Interviewer: The target is bacterial gluconokinase: MPPCPPPGDPVSDHPPAPAIVVMGVSGSGKTTLGRRIATALGCAFVEGDDLHPAVNVAKMSAGIALTDEDRWPWLDRVAETLRTLSGSGCVVSCSALKRAYREYIRAHGGTDVIFVHPEVERSVLARRMEARPGHYMPLSLLDSQWTTLERPDDDEAVIRLNGALSPEVLTDEVLAQLSRAGPVA

The starting minibinder is: MTLEEFVEEKRRFLESLGMPEEPIRFYESILRRRGEGLSPEEFRRFREYVKEIDEALKEIMRALQ

Predicted complex (target, then binder):
């Protein structure tokens, strides 16, 4: 048996570790922000793009846009990841561009899922792409994602952020908002 | 085998399929991102996964002819 806690100490008032999805188009900073949030919360970070079936990666590599049919198996894996890690908390990066995708993830994630959306205007994304030598994103994929994005409505549990701000500022804002929402007992 | 040796091998494979430079750079970026920092066992499993991608890509490229 592992050692018992010291006698007389109160139980921790730590809130349950949340299940967070950092959503948005490529170039919005999902991965950087997601890693920083996970580090700050002491929980796992999972790159949602790593959960694609091999056929999806092949399609994207060949310049072929994914269909909704292609995305459902991928979204299943995202939801399963959230469910599997729900006891310890996790942060998953996932574009989750359609409301139907976000609803699916919430319905199958096995816990309350909080979405974080670093919003970035297309002009800012375009400038970021031009300013980053050595990083590559086909313009056809960026335009497809931008067109597909259904921005979250006010009735969705989404933390909206100005994605043009530094990752440090965005991380602090997320942590502050999580603290203000308070734990669910 | 190192990650950069693997990436170079896969670049040659993609070139043999007739892929243009843009898609090749996209594929390389995926390999570098996912292959960075893996343990030897994780890297072996990653290479097996990439083999599945390559087989799917061969099927796609064949169908486009």
């Amino acid at each position: 048996m592992p050692p018992c806690p010291p006698p007389g100490d109160p139980v921790s008032d730590h809130p349950p570790a949340p299940a967070i999805v950092v959503m948005g188009v490529s170039g919005s900073g999902k991965t950087t922000l997601g890693r920083r949030i996970a580090t700050a919360l002491g929980c796992a970070f999972v790159e949602g793009d790593d959960l694609h079936p091999a056929v999806n990666v092949a399609k994207m590599s060949a310049g072929i846009a994914l269909t909704d049919e292609d995305r459902w198996p991928w979204l299943d894996r995202v939801a399963e990841t959230l469910r599997t890690l729900s006891g310890s908390g996790c942060v998953v990066s996932c574009s989750a561009l359609k409301r139907a995708y976000r609803e699916y993830i919430r319905a199958h994630g096995g816990t309350d899922v909080i979405f974080v959306h670093p919003e970035v205007e297309r002009s800012v994304l375009a400038r970021r792409m031009e300013a980053r030598p050595g990083h590559y994103m086909p313009l056809s994929l960026l335009d497809s994602q931008w067109t597909t994005l259904e921005r979250p409505d006010d009735d969705e549990a989404v933390i909206r952020l100005n994605g043009a701000l530094s990752p440090e500022v965005l991380t602090d804002e997320v942590l502050a908002q999580l603290s203000r929402a308070g734990p669910v007992a | 085998m190192t990650l950069e040796e693997f990436v170079e091998e896969k670049r040659r494979f993609l070139e043999s399929l007739g892929m243009p430079e843009e898609p090749i750079r996209f594929y390389e970026s995926i390999l570098r991102r996912r292959g960075e920092g893996l343990s030897p066992e994780e890297f072996r499993r990653f290479r097996e996964y990439v083999k599945e991608i390559d087989e799917a890509l061969k099927e796609i490229m064949r169908a486009l002819q």

Designer: All structures and mutation effects here come from computational prediction, not measurement.

Interviewer: What comes of changing the binder's phenylalanine 26 to tyrosine and glutamate 52 to methionine?

Designer: Phe26, in helix 2, rests against target Met60 and Ser61, while Glu52, in helix 3, grazes target Ala54. Predicted affinity is much lower, with no reliable bound arrangement. The added hydroxyl may suit that contact poorly, but either mutation could be responsible.

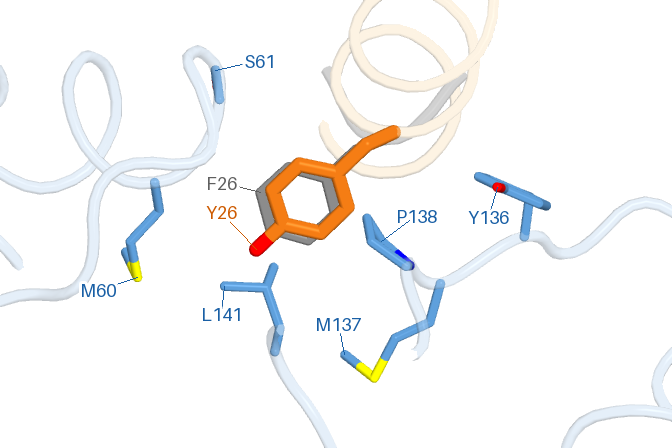
Phenylalanine 26 to tyrosine, with the old side chain gray, the new one orange and target residues, including Met60 and Ser61, blue. The close-ups each come from a single predicted structure, whose polar contacts are dashed; the description keeps to bonds found in a majority of the models.

Interviewer: And glutamate 22 to aspartate with arginine 34 to lysine?

Designer: Both sit in helix 2. Glu22 brushes target Tyr136; Arg34 lies against target Asp50, forming a salt bridge and a hydrogen bond to its backbone. The pair is expected to hurt. Asp22 has no stable contact, and Lys34 keeps only the packing, suggesting that positive charge alone cannot replace arginine's branched hydrogen-bonding group.

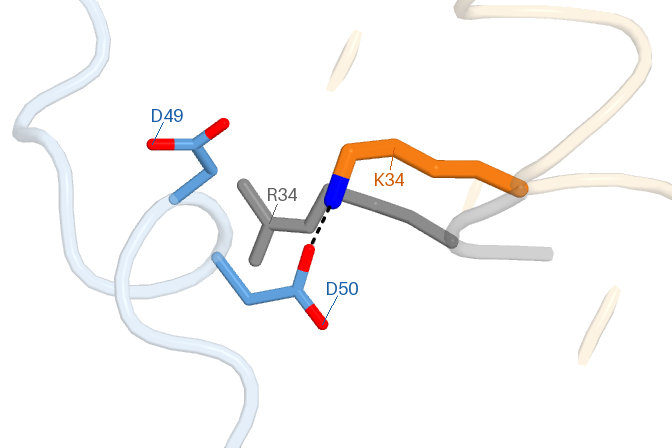
Arginine 34 to lysine, beside target Asp49 and Asp50.

Interviewer: What about glutamate 22 to threonine with isoleucine 60 to proline?

Designer: Glu22 has only that light contact, but the binder's Ile60, in helix 3, sits against target Ala58 and Lys59. By the model, this variant is far less likely to bind, and its placement is uncertain. Proline lacks a backbone amide hydrogen and plausibly disrupts the helix, though its effect is not isolated.

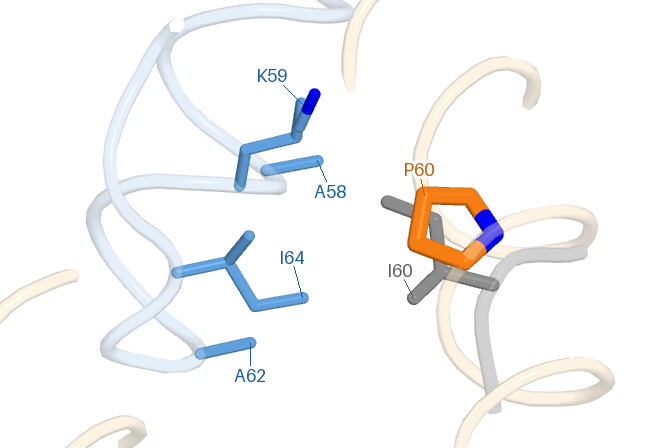
Isoleucine 60 to proline, near target Ala58, Lys59, Ala62 and Ile64.

Interviewer: How do arginine 25 to serine and phenylalanine 26 to leucine fare?

Designer: Arg25, in helix 2, has no consistent target partner, whereas Phe26 meets target Met60 and Ser61. Predicted binding is much weaker, and no dependable complex emerges. Leucine may fill the ring's space poorly, or serine may destabilize the helix.

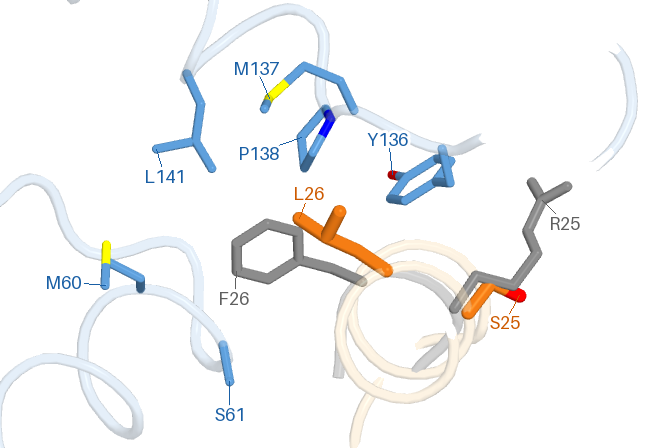
Arginine 25 to serine and phenylalanine 26 to leucine, overlaid on the earlier pose near target Met60 and Ser61.

Interviewer: What does tyrosine 49 to phenylalanine do?

Designer: Tyr49, in helix 3, hydrogen-bonds to the backbone of target His52 and leans on target Ala54. Predicted affinity is higher, so this becomes the working design. Phe49 gives up the hydrogen bond but contacts both Pro53 and Ala54 on the target. Those nonpolar side chains probably suit a plain ring, which has no hydroxyl to pull away from water.

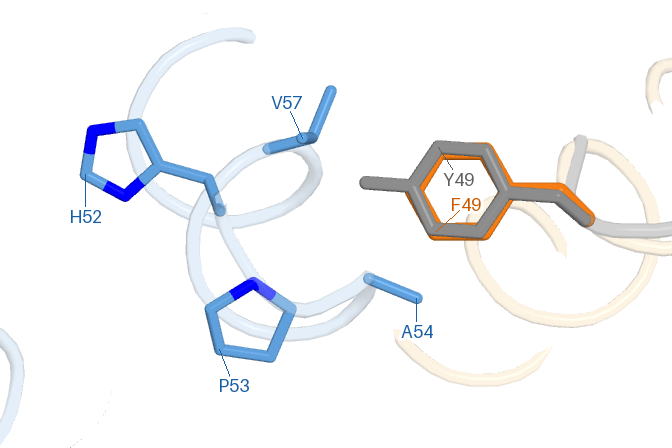
Tyrosine 49 to phenylalanine, with target His52, Pro53, Ala54 and Val57.

Interviewer: From there, what about isoleucine 30 to threonine?

Designer: In the working design, Ile30 of helix 2 only skims target Val57. The mutation is predicted to impair binding. Thr30 keeps that light touch, and binder Phe26 even gains contacts with target Tyr136 and Met137, so the contacts do not explain the loss.

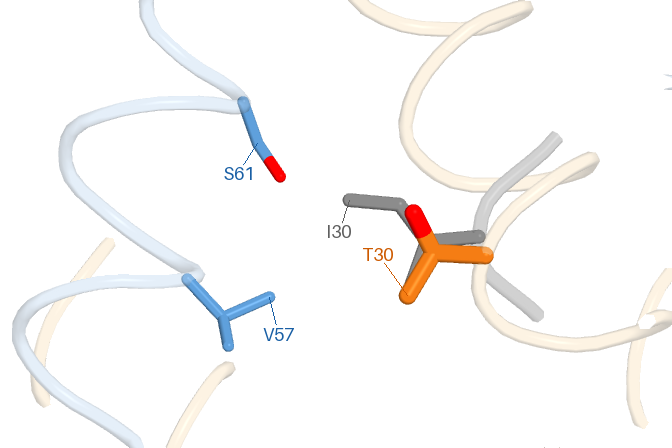
Isoleucine 30 to threonine, near target Val57 and Ser61.

Interviewer: And arginine 34 to methionine?

Designer: Arg34 still holds target Asp50 through packing, a salt bridge and a backbone hydrogen bond. Predicted binding is weaker with methionine. Met34 remains against Asp50 but makes neither polar interaction, which suggests that a long side chain is not enough here.

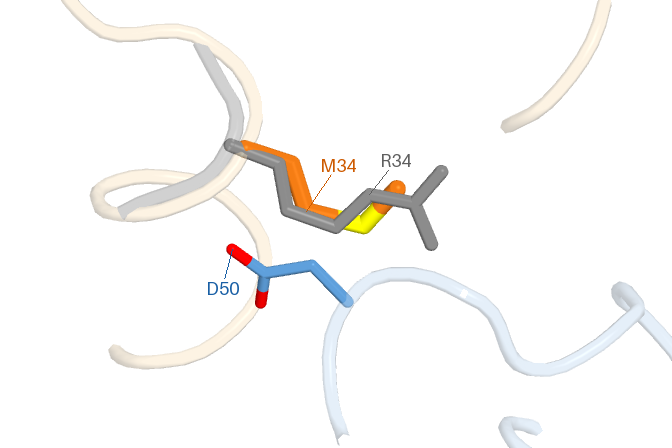
Arginine 34 to methionine beside target Asp50, with the old binder overlaid on the new pose.

Interviewer: What happens with proline 23 to histidine plus arginine 34 to tyrosine?

Designer: Pro23, in helix 2, lightly touches target Ser61, and Arg34 engages target Asp50. Together the mutations are expected to hurt greatly, leaving no trustworthy binding position. Tyrosine cannot supply the salt bridge, although histidine may share the blame.

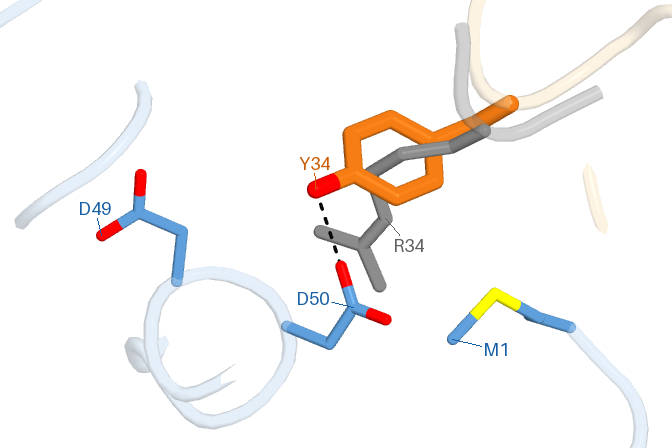
Arginine 34 to tyrosine, with target Met1, Asp49 and Asp50.

Interviewer: How about arginine 33 to leucine and isoleucine 53 to phenylalanine?

Designer: Arg33, in helix 2, also forms a salt bridge to target Asp50. Ile53, in helix 3, nestles among target Ala54, Val57 and Ala58. Predicted affinity is far lower, and the binder has no convincing placement. Lost charge pairing, crowding by the larger ring, or both could account for it.

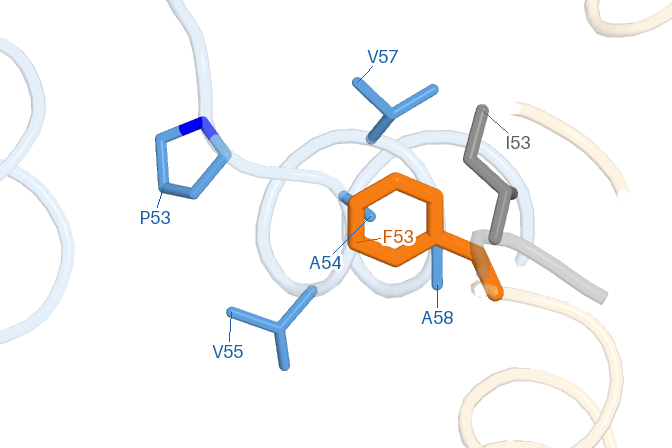
Isoleucine 53 to phenylalanine, overlaid on the earlier pose near target Ala54, Val57 and Ala58.

Interviewer: And arginine 33 to phenylalanine by itself?

Designer: That replaces the same partner of target Asp50 while leaving binder Ile53 intact. It is predicted to impair binding severely, with no clear docking arrangement. Since this mutation stands alone, it points to Arg33 as important, probably because an uncharged ring cannot pair with the carboxylate as arginine does.

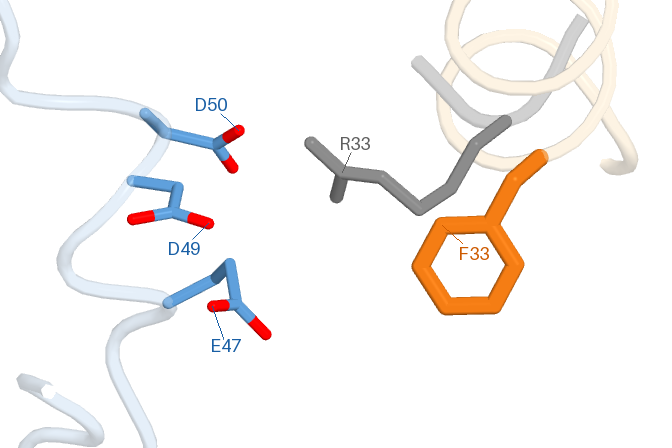
Arginine 33 to phenylalanine, near target Glu47, Asp49 and Asp50.

Interviewer: What follows from proline 23 to asparagine with leucine 64 to methionine?

Designer: Pro23 just brushes target Ser61, and Leu64, in helix 3, has no lasting target contact. Predicted binding is stronger, and both mutations join Phe49 in the working design. Asn23 settles against target Ser61 and hydrogen-bonds to the backbone there and at Ala62, while binder Met64 grazes target Ile64. The new hydrogen bonds seem the likelier reason, but neither mutation appears alone.

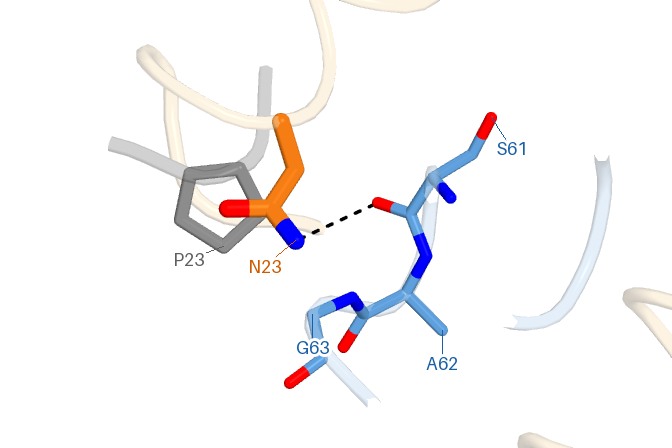
Proline 23 to asparagine, with target Ser61, Ala62 and Gly63.

Interviewer: What does lysine 58 to glutamate do?

Designer: Lys58 lies in helix 3 without a regular target partner. Predicted affinity is about the same, so the working design keeps lysine. Glu58 finds no partner either, which probably explains why reversing the charge matters little.

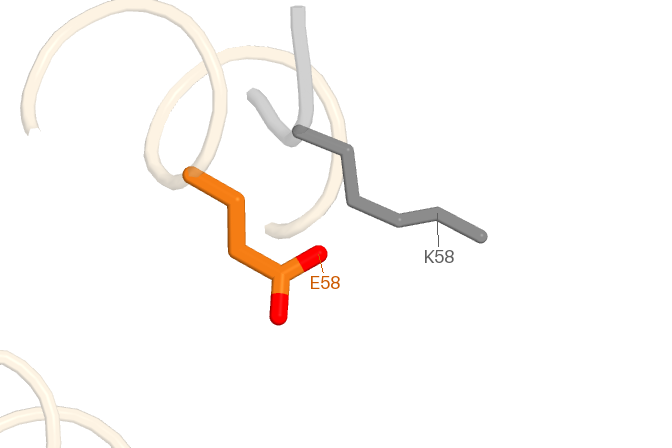
Lysine 58 to glutamate, with no target residue close enough to show.

Interviewer: And asparagine 23 to proline with glutamate 52 to lysine?

Designer: Asn23 bonds to the backbone of target Ser61 and Ala62, while Glu52 skims target Ala54. This variant is much less likely to bind, by the model. Pro23 only grazes target Ser61, binder Met19 loses its contact with that serine, and Lys52 skims Ala54 as glutamate does. Proline's inability to donate hydrogen bonds is a plausible cause, though the charge reversal may contribute.

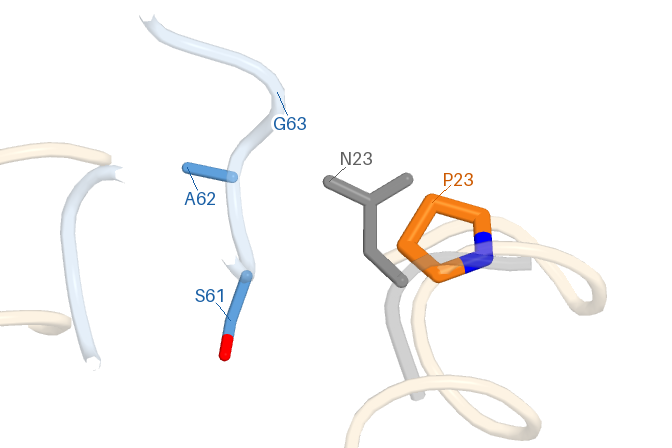
Asparagine 23 to proline, beside target Ser61, Ala62 and Gly63.

Interviewer: How do phenylalanine 26 to glutamate and glutamate 52 to leucine fare?

Designer: Phe26 still covers target Met60 and Ser61, and Glu52 has its marginal contact with target Ala54. Predicted binding is far weaker, with no reliable complex to inspect. Burying a charge against methionine would probably be costly, but the leucine cannot be cleared.

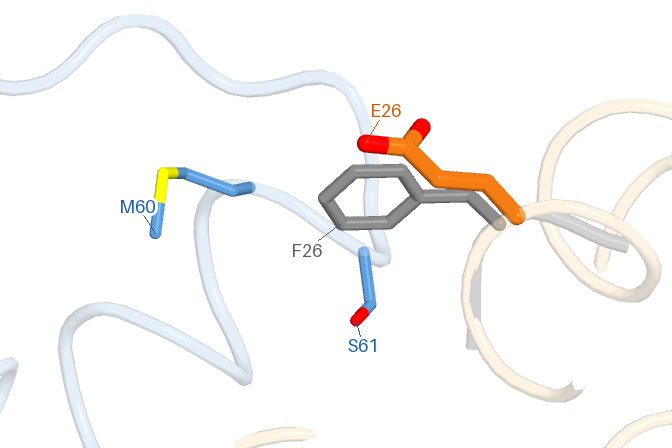
Phenylalanine 26 to glutamate, overlaid on the earlier pose beside target Met60 and Ser61.

Interviewer: What about isoleucine 53 to valine with lysine 58 to glutamate?

Designer: Ile53 contacts target Ala54, Val57 and Ala58, while binder Lys58 has no steady partner. Predicted affinity is essentially unchanged, and neither mutation is kept. Val53 reaches the same residues, Glu58 stays unengaged, and binder Phe49 gains a contact with target Val57. The patch apparently tolerates a slightly smaller branched side chain.

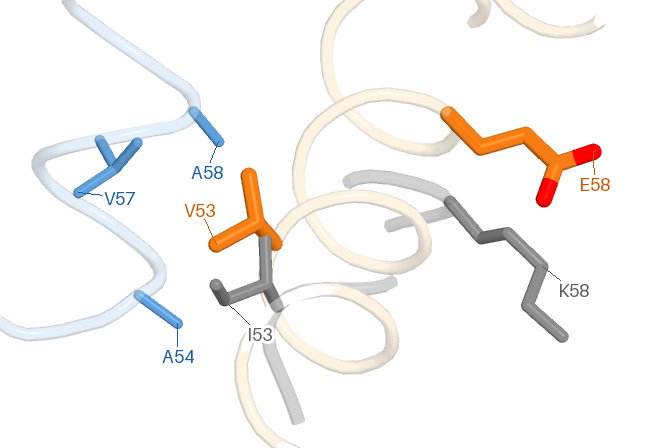
Isoleucine 53 to valine and lysine 58 to glutamate, with target Ala54, Val57 and Ala58.

Interviewer: Which design comes out best overall?

Designer: The one carrying tyrosine 49 to phenylalanine, proline 23 to asparagine and leucine 64 to methionine. Its predicted binding is much stronger than the starting design's, and its interface is modelled with confidence.

Its sequence is: MTLEEFVEEKRRFLESLGMPEENIRFYESILRRRGEGLSPEEFRRFREFVKEIDEALKEIMRAMQ

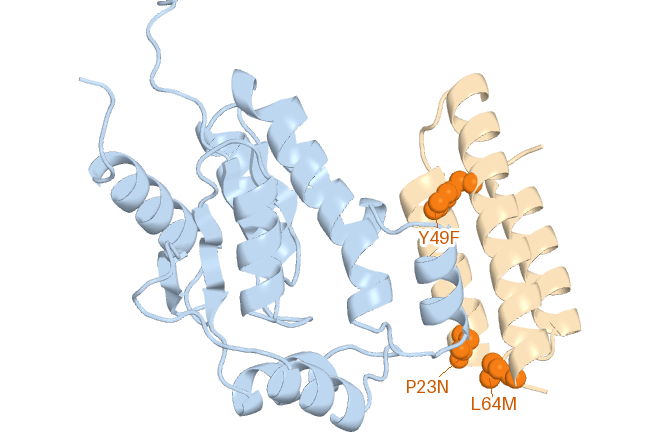
The final complex, with the target pale blue, the binder pale orange and side chains that differ from the start as orange spheres.

Interviewer: So what does this target want from a binder?

Designer: The predictions favor nonpolar packing along the target helix from Ala54 to Ala62, with polar anchors near either end. At one end, binder Arg33 forms a salt bridge with target Asp50, and Arg34 hydrogen-bonds to that residue's backbone. At the other, binder Asn23, favored in combination with Met64, bonds to the backbone of target Ser61 and Ala62, while Met19, in a binder loop, rests against the serine.

Between them, the favored binder places Phe49 against target Pro53 and Ala54, and Phe26 against target Met60 and Ser61. Isoleucine or valine suits binder position 53, and isoleucine is preferred to threonine at 30. The binder's Leu57 and Ile60 complete the packing around target Ala58, while its position 58 accepts either charge.

The predictions argue against replacing either arginine at the Asp50 anchor or restoring the hydroxyl at binder position 49. More tentatively, since the evidence comes from paired mutations, they also discourage replacing Phe26, putting a bulky ring at 53, or placing proline at 23 or 60.